Q: What is the target, and where does the binder sit on it?

A: The target is a transcriptional regulator, or possibly one domain of it. The binder, a nanobody, is modelled against a site where an aromatic-rich helix lies beside strands. All the structures and binding changes discussed here are computational predictions, not measurements.

Q: The target sequence is: MNSHIRYKGYEVAPAAQQLPNGLFAANLTIEKTSANHGQAYSFDALDYFFDEEHALAYAFRWGRMWIDNHQ

The starting nanobody is: QVQLVESGGGVVQPGRSLRLSCAASGFDIIYYNMGWYRQAPGKQRELVASIRVFEGTIYYADSVKGRFTISRDNSKNTMYLQMNSLKPEDTAVYYCAKINSLGVPLFNDVWGQGTQVTVSS

Modelled complex:
Amino acid sequence: MNSHIRYKGYEVAPAAQQLPNGLFAANLTIEKTSANHGQAYSFDALDYFFDEEHALAYAFRWGRMWIDNHQ
Amino acid sequence: QVQLVESGGGVVQPGRSLRLSCAASGFDIIYYNMGWYRQAPGKQRELVASIRVFEGTIYYADSVKGRFTISRDNSKNTMYLQMNSLKPEDTAVYYCAKINSLGVPLFNDVWGQGTQVTVSS
């Protein structure tokens, strides 16, 4: 279900949460593991999709955009 | 606390311009689909303009295309709607919103309180 990908010094963990209404929420955790104080960021319900794969792809794309803007 | 606050509405004569502002707090607008809606008395709320996340694709309703311009200032976390050549049929309460990709109402959508725009002689 979840994939775990490294991107520019971060670990990017997208997730798709199935909701009672049948939609999937795009969730995301980002962690910079090389810092002196590890930093982890959690983002819930970035957007919603009819299928799991779209939610995962969206969360991963969103995470790359976020990392690119927070260097 | 996620919040959107609209401002800039008013009463103007046809052919004049107004600029609406939507100040966001609790989230950064660059990371979400954002839009302007309007609701005239007795009508359903309709999408007027939007900016999508990622590519920043802009949409305009046919009724406002060429007259209205959506934009944002990320340093102020604020979205704008420049409304030129206003017509009486533009009279409505205007709302800004953080919206979903499905284009349907969901309980976690964020809406402002609205700002009244009245175009009359």

Numbering each chain sequentially, what holds them together?

A: On the target's helix, binder Y31 in CDR1 lies against W62, M65 and W66, with a backbone hydrogen bond to W62. In CDR2, V53 and F54 gather around target Y58 and M65, and E55 forms a salt bridge with target R61. On the strand side, binder N33 and S101 hydrogen-bond to target D47, while L102, L106 and N108 of CDR3 meet target Y48.

Q: What happens with Y32->H in CDR1, plus N100->M and L102->P in CDR3?

A: This candidate comes out far behind the start in the prediction, with no reliable placement on the target. Binder Y32 and N100 make only glancing contacts, whereas L102 rests on target L23, Y48 and F50. Proline could shrink that contact and distort the loop, but the three effects cannot be separated.

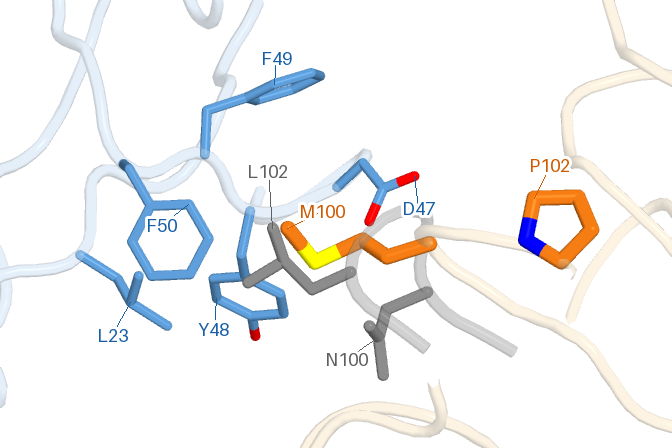
N100->M and L102->P near target L23, D47, Y48, F49 and F50, with old side chains gray, new ones orange and target residues blue. The close-ups each come from a single predicted structure, whose polar contacts are dashed; the discussion ignores those that don't recur across predictions.

Q: And V53->K alone, in CDR2?

A: It is expected to be a much weaker binder than the start. Valine sits against target Y58 and M65, and with lysine no dependable complex emerges. A long, charged side chain probably suits this nonpolar spot poorly.

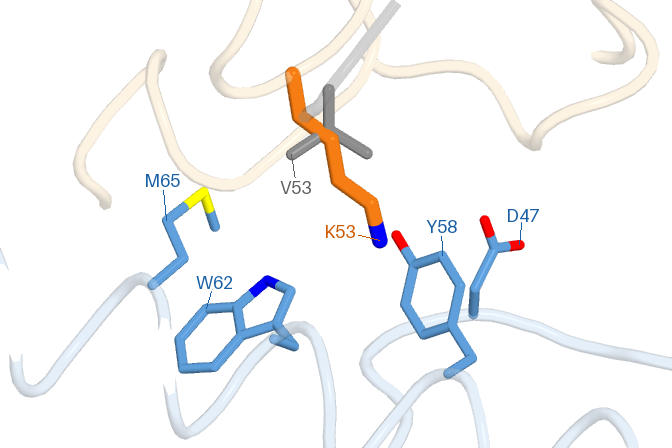
V53->K laid onto the earlier design's pose, with target D47, Y58, W62 and M65.

Q: How about Y31->V in CDR1 with N108->Y in CDR3?

A: The pair comes out behind the start in the prediction. The nanobody shifts: its residue 31 keeps target W62 but trades M65 and W66 for F43, and its residue 108 moves from target Y48 to P20. Binder V53 and F54 both leave target Y58. Valine may be too small to anchor CDR1, though either mutation could drive the shift.

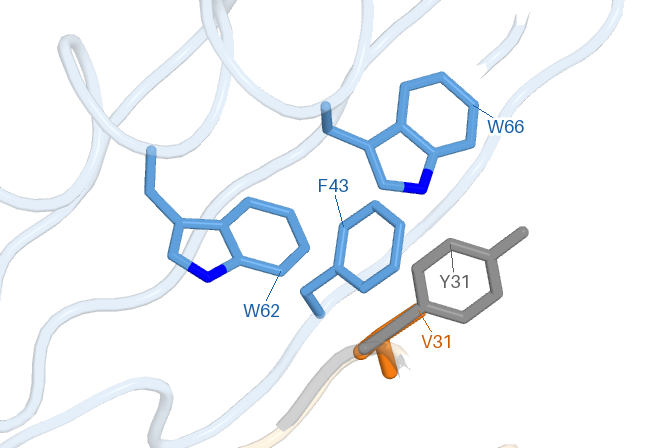
Y31->V with target F43, W62 and W66, the old binder laid onto the new pose.

Q: What do V104->D, F107->P and N108->F do together in CDR3?

A: The result is expected to be a weaker binder than the start. Binder positions 104 and 107 have no lasting contact before or after, 108 stays on target Y48, and binder Y32 gains packing against target W62. These contacts do not explain the decline.

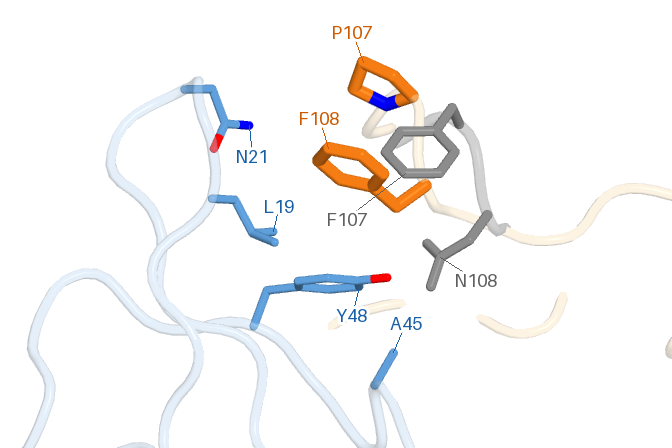
N108->F and F107->P with target L19, N21, A45 and Y48.

Q: What about F54->R in CDR2?

A: In the prediction it falls far behind the start. The phenylalanine ring touches target Y58, R61, W62 and M65, while the arginine version cannot be placed with confidence. It plausibly gives up aromatic packing and brings a positive charge close to target R61.

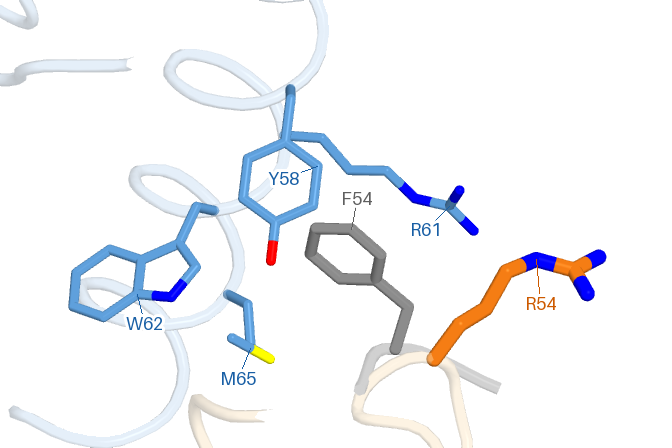
F54->R laid onto the earlier design's pose, with target Y58, R61, W62 and M65.

Q: And Y32->F in CDR1?

A: This candidate is expected to be a stronger binder and becomes the best design so far. Tyrosine only grazes target L46 and W62, whereas phenylalanine settles against L46. Binder L106 also gains target L23. Removing the hydroxyl probably lets the ring sit more comfortably on a nonpolar surface.

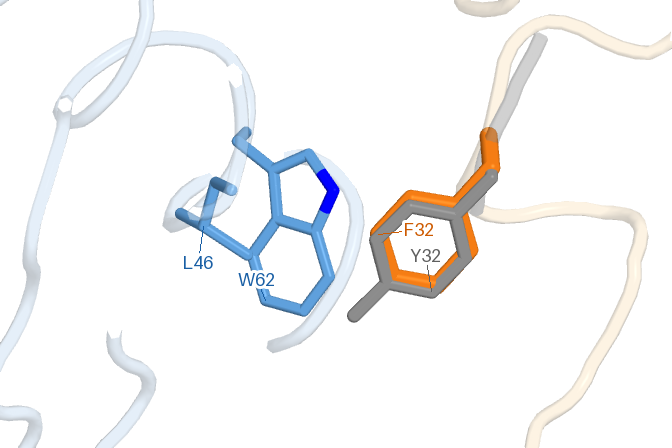
Y32->F with target L46 and W62.

Q: Keeping F32, what follows from F54->V in CDR2 and L106->Y in CDR3?

A: They come out far behind the best design so far in the prediction. Valine retains target Y58, R61 and W62 but misses M65, and the new tyrosine loses leucine's hold on target L23 and Y48. Binder E55's salt bridge goes too. With both loops affected, neither mutation takes sole blame.

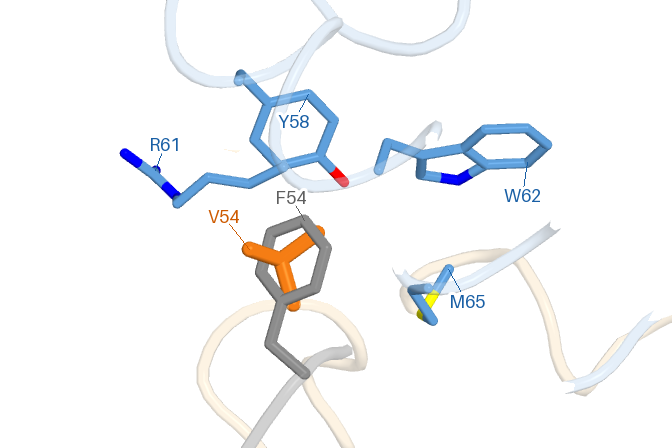
F54->V with target Y58, R61, W62 and M65.

Q: How does F54->Q fare alongside S101->Y and N108->F in CDR3?

A: A much weaker binder is expected. Glutamine hydrogen-bonds to the backbone of target Y58 but gives up W62 and M65. Binder Y101 reaches target F49 and keeps the backbone bond to D47, losing serine's other bond there. Binder F108 leaves target Y48. The new contacts apparently do not repay the losses.

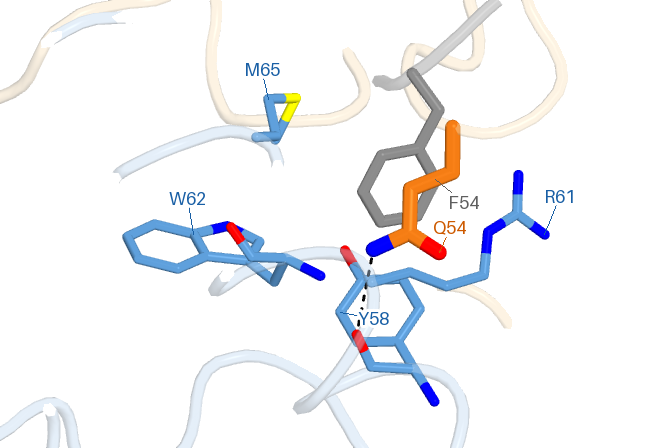
F54->Q with target Y58, R61, W62 and M65.

Q: What about N100->R and L102->Y, both in CDR3?

A: This candidate comes out behind in the prediction. Where asparagine only brushes target D47, arginine hydrogen-bonds to the backbone of target A45 and L46 and leans on Y48. However, binder residue 102 exchanges target L23, Y48 and F50 for F49, and binder L106 loses its contacts. The lost leucine packing may outweigh the added bonds.

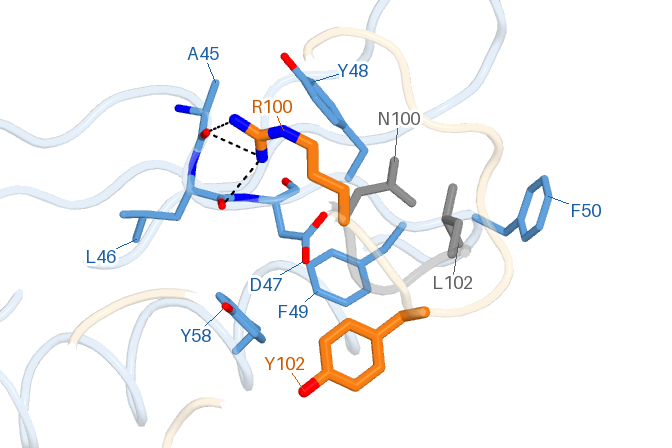
L102->Y and N100->R with target A45, L46, D47, Y48, F49, F50 and Y58.

Q: And F107->L by itself, in CDR3?

A: It comes out about level in the prediction, so F107 stays. Neither side chain touches the target steadily in this design, which probably explains the indifference.

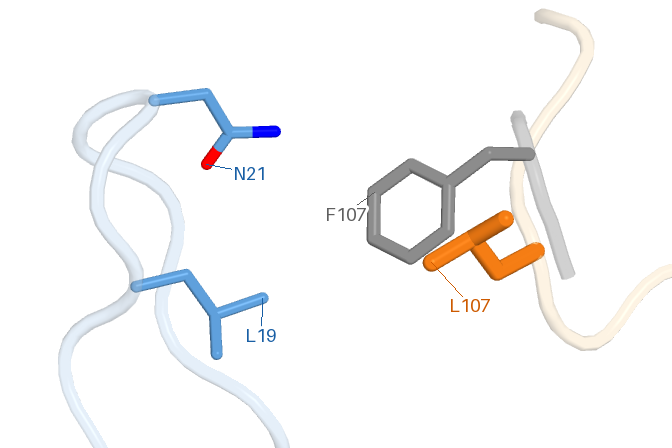
F107->L with target L19 and N21.

Q: What if each CDR changes, with N33->K, F54->Y and L102->F?

A: That is expected to be a far weaker binder, and it has no convincing pose. Beforehand, binder N33 lightly touches target D47, while binder F54 lies on the helix and L102 on the strand side. Bulkier residues might crowd these patches, but no single cause can be picked out.

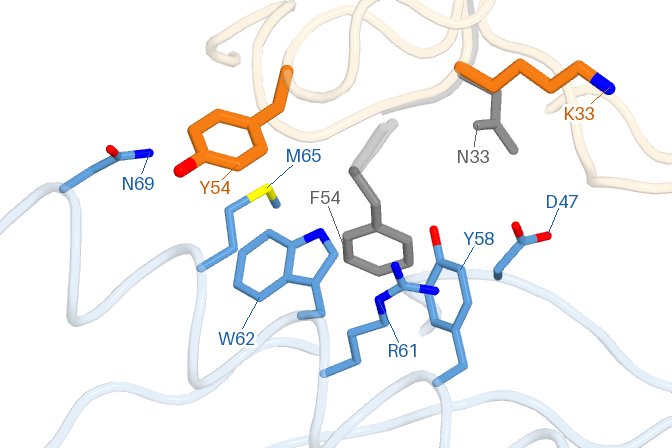
F54->Y and N33->K laid onto the earlier design's pose, with target D47, Y58, R61, W62, M65 and N69.

Q: How do I30->K and Y31->M do in CDR1?

A: They come out ahead in the prediction and join F32 in the best design so far. Isoleucine only skims target M65 and N69, whereas lysine lies against N69. Methionine preserves tyrosine's contacts with target W62, M65 and W66, including the backbone hydrogen bond. Its flexible, nonpolar chain may fit the tryptophans better, though this pair alone cannot divide the credit.

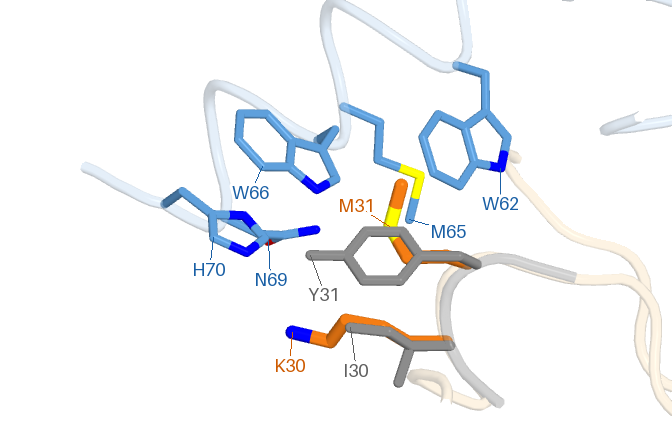
Y31->M and I30->K with target W62, M65, W66, N69 and H70.

Q: From there, what about M31->Y with L106->P in CDR3?

A: The prediction puts this candidate far behind. Tyrosine keeps methionine's contacts and adds target N69 and H70. Proline, however, loses leucine's packing against target L23 and Y48, and binder V53 and N108 slip off target Y58 and Y48, respectively.

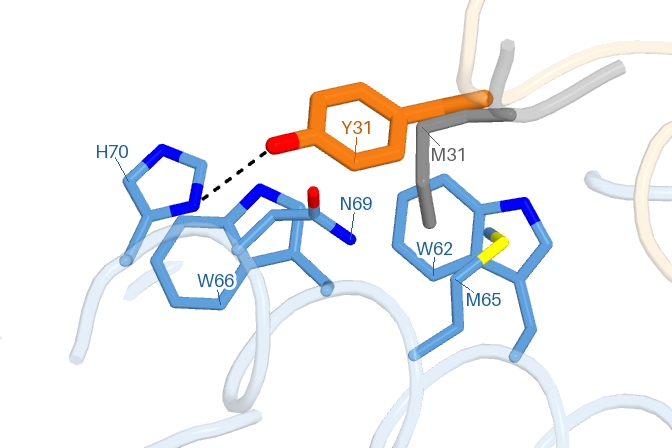
M31->Y with target W62, M65, W66, N69 and H70.

Q: And M31->Y alone?

A: It is expected to be a weaker binder than the best design so far. Tyrosine again adds target N69 and H70, even hydrogen-bonding to H70, so the contacts do not account for the outcome. The comparison does isolate a preference for methionine when binder K30 is present. It also suggests that L106->P deepens the previous candidate's loss.

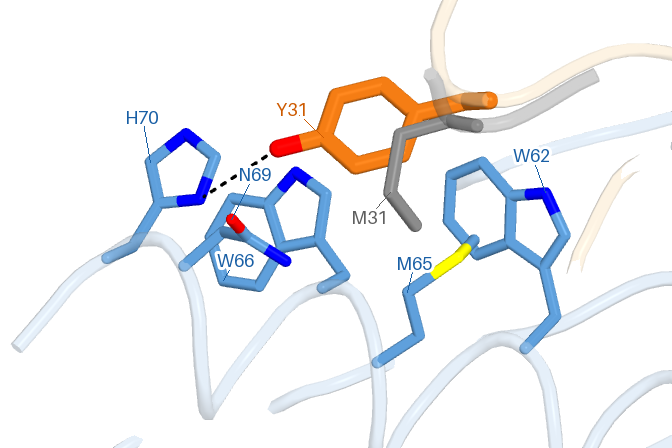
M31->Y beside target W62, M65, W66, N69 and H70.

Q: What comes of D28->E in CDR1, E55->D in CDR2 and V104->A in CDR3?

A: A stronger binder is expected, and all three enter the best design so far. Binder D28 hardly reaches target H70, but the longer glutamate hydrogen-bonds to it. Shortening binder residue 55 removes the salt bridge to target R61, and binder residue 104 still has no steady contact. Binder F107 gains target L23, while L106 and N108 leave target Y48. The new hydrogen bond may contribute, but its effect is not isolated.

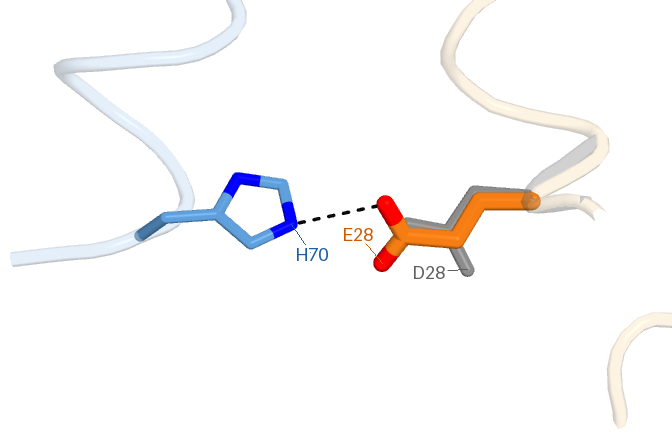
D28->E with target H70.

Q: How about E28->T and F32->V in CDR1, with L102->M in CDR3?

A: Together they land far behind in the prediction. Threonine loses the bond to target H70, and valine loses the ring's packing, which by now covers target L46 and W62. Methionine holds target F50 but not L23 or Y48. Any of these losses could matter.

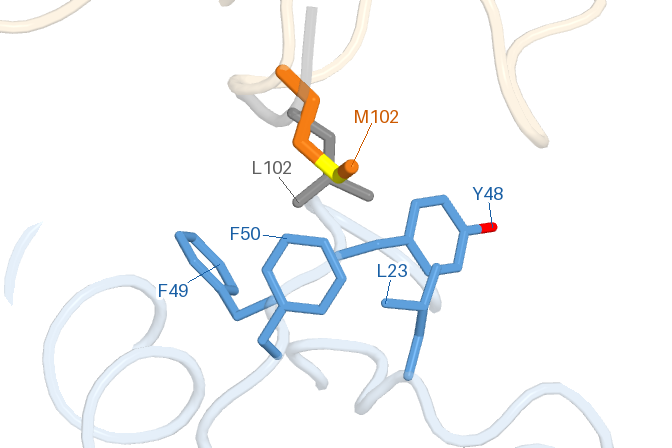
L102->M with target L23, Y48, F49 and F50.

Q: And M31->D in CDR1 with N100->H in CDR3?

A: This candidate is expected to be a much weaker binder, with no trustworthy placement. Binder N100 scarcely meets target D47, whereas M31 nestles against target W62, M65 and W66. Putting a charge on that nonpolar patch is the likelier problem, although histidine may contribute.

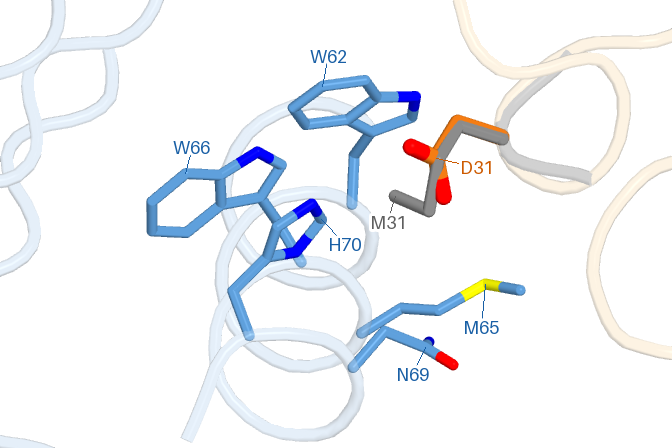
M31->D laid onto the earlier design's pose, with target W62, M65, W66, N69 and H70.

Q: Which design is best overall?

A: The one carrying D28->E, I30->K, Y31->M, Y32->F, E55->D and V104->A. It is expected to be a much stronger binder than the start, and its interface is predicted with confidence.

Its sequence is: QVQLVESGGGVVQPGRSLRLSCAASGFEIKMFNMGWYRQAPGKQRELVASIRVFDGTIYYADSVKGRFTISRDNSKNTMYLQMNSLKPEDTAVYYCAKINSLGAPLFNDVWGQGTQVTVSS

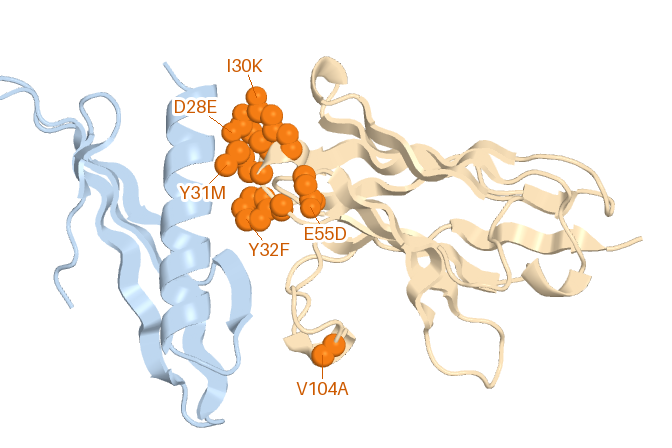
The whole final complex, with the target pale blue, the binder pale orange and side chains that differ from the start as orange spheres.

Q: What does this target want from a binder?

A: The predictions favor nonpolar side chains along the helix: binder M31 against target W62, M65 and W66, binder F32 against target L46 and W62, and a small V53 with an aromatic F54 around target Y58 and M65. Single mutations support each of these choices.

Evidence elsewhere comes from combined mutations. The favored design places binder L102 on target L23, Y48 and F50, with binder F107 also on L23. Its small, polar N33 and S101 hydrogen-bond to target D47, and its longer E28 and K30 bond to target H70 and N69, respectively. The salt bridge to target R61 appears dispensable.

The predictions disfavor lysine at binder position 53 and arginine at 54. Less certainly, they disfavor aspartate at 31, proline in CDR3 and replacing L102 or L106. Overall, they tend to favor preserving snug nonpolar packing over adding hydrogen bonds at its expense.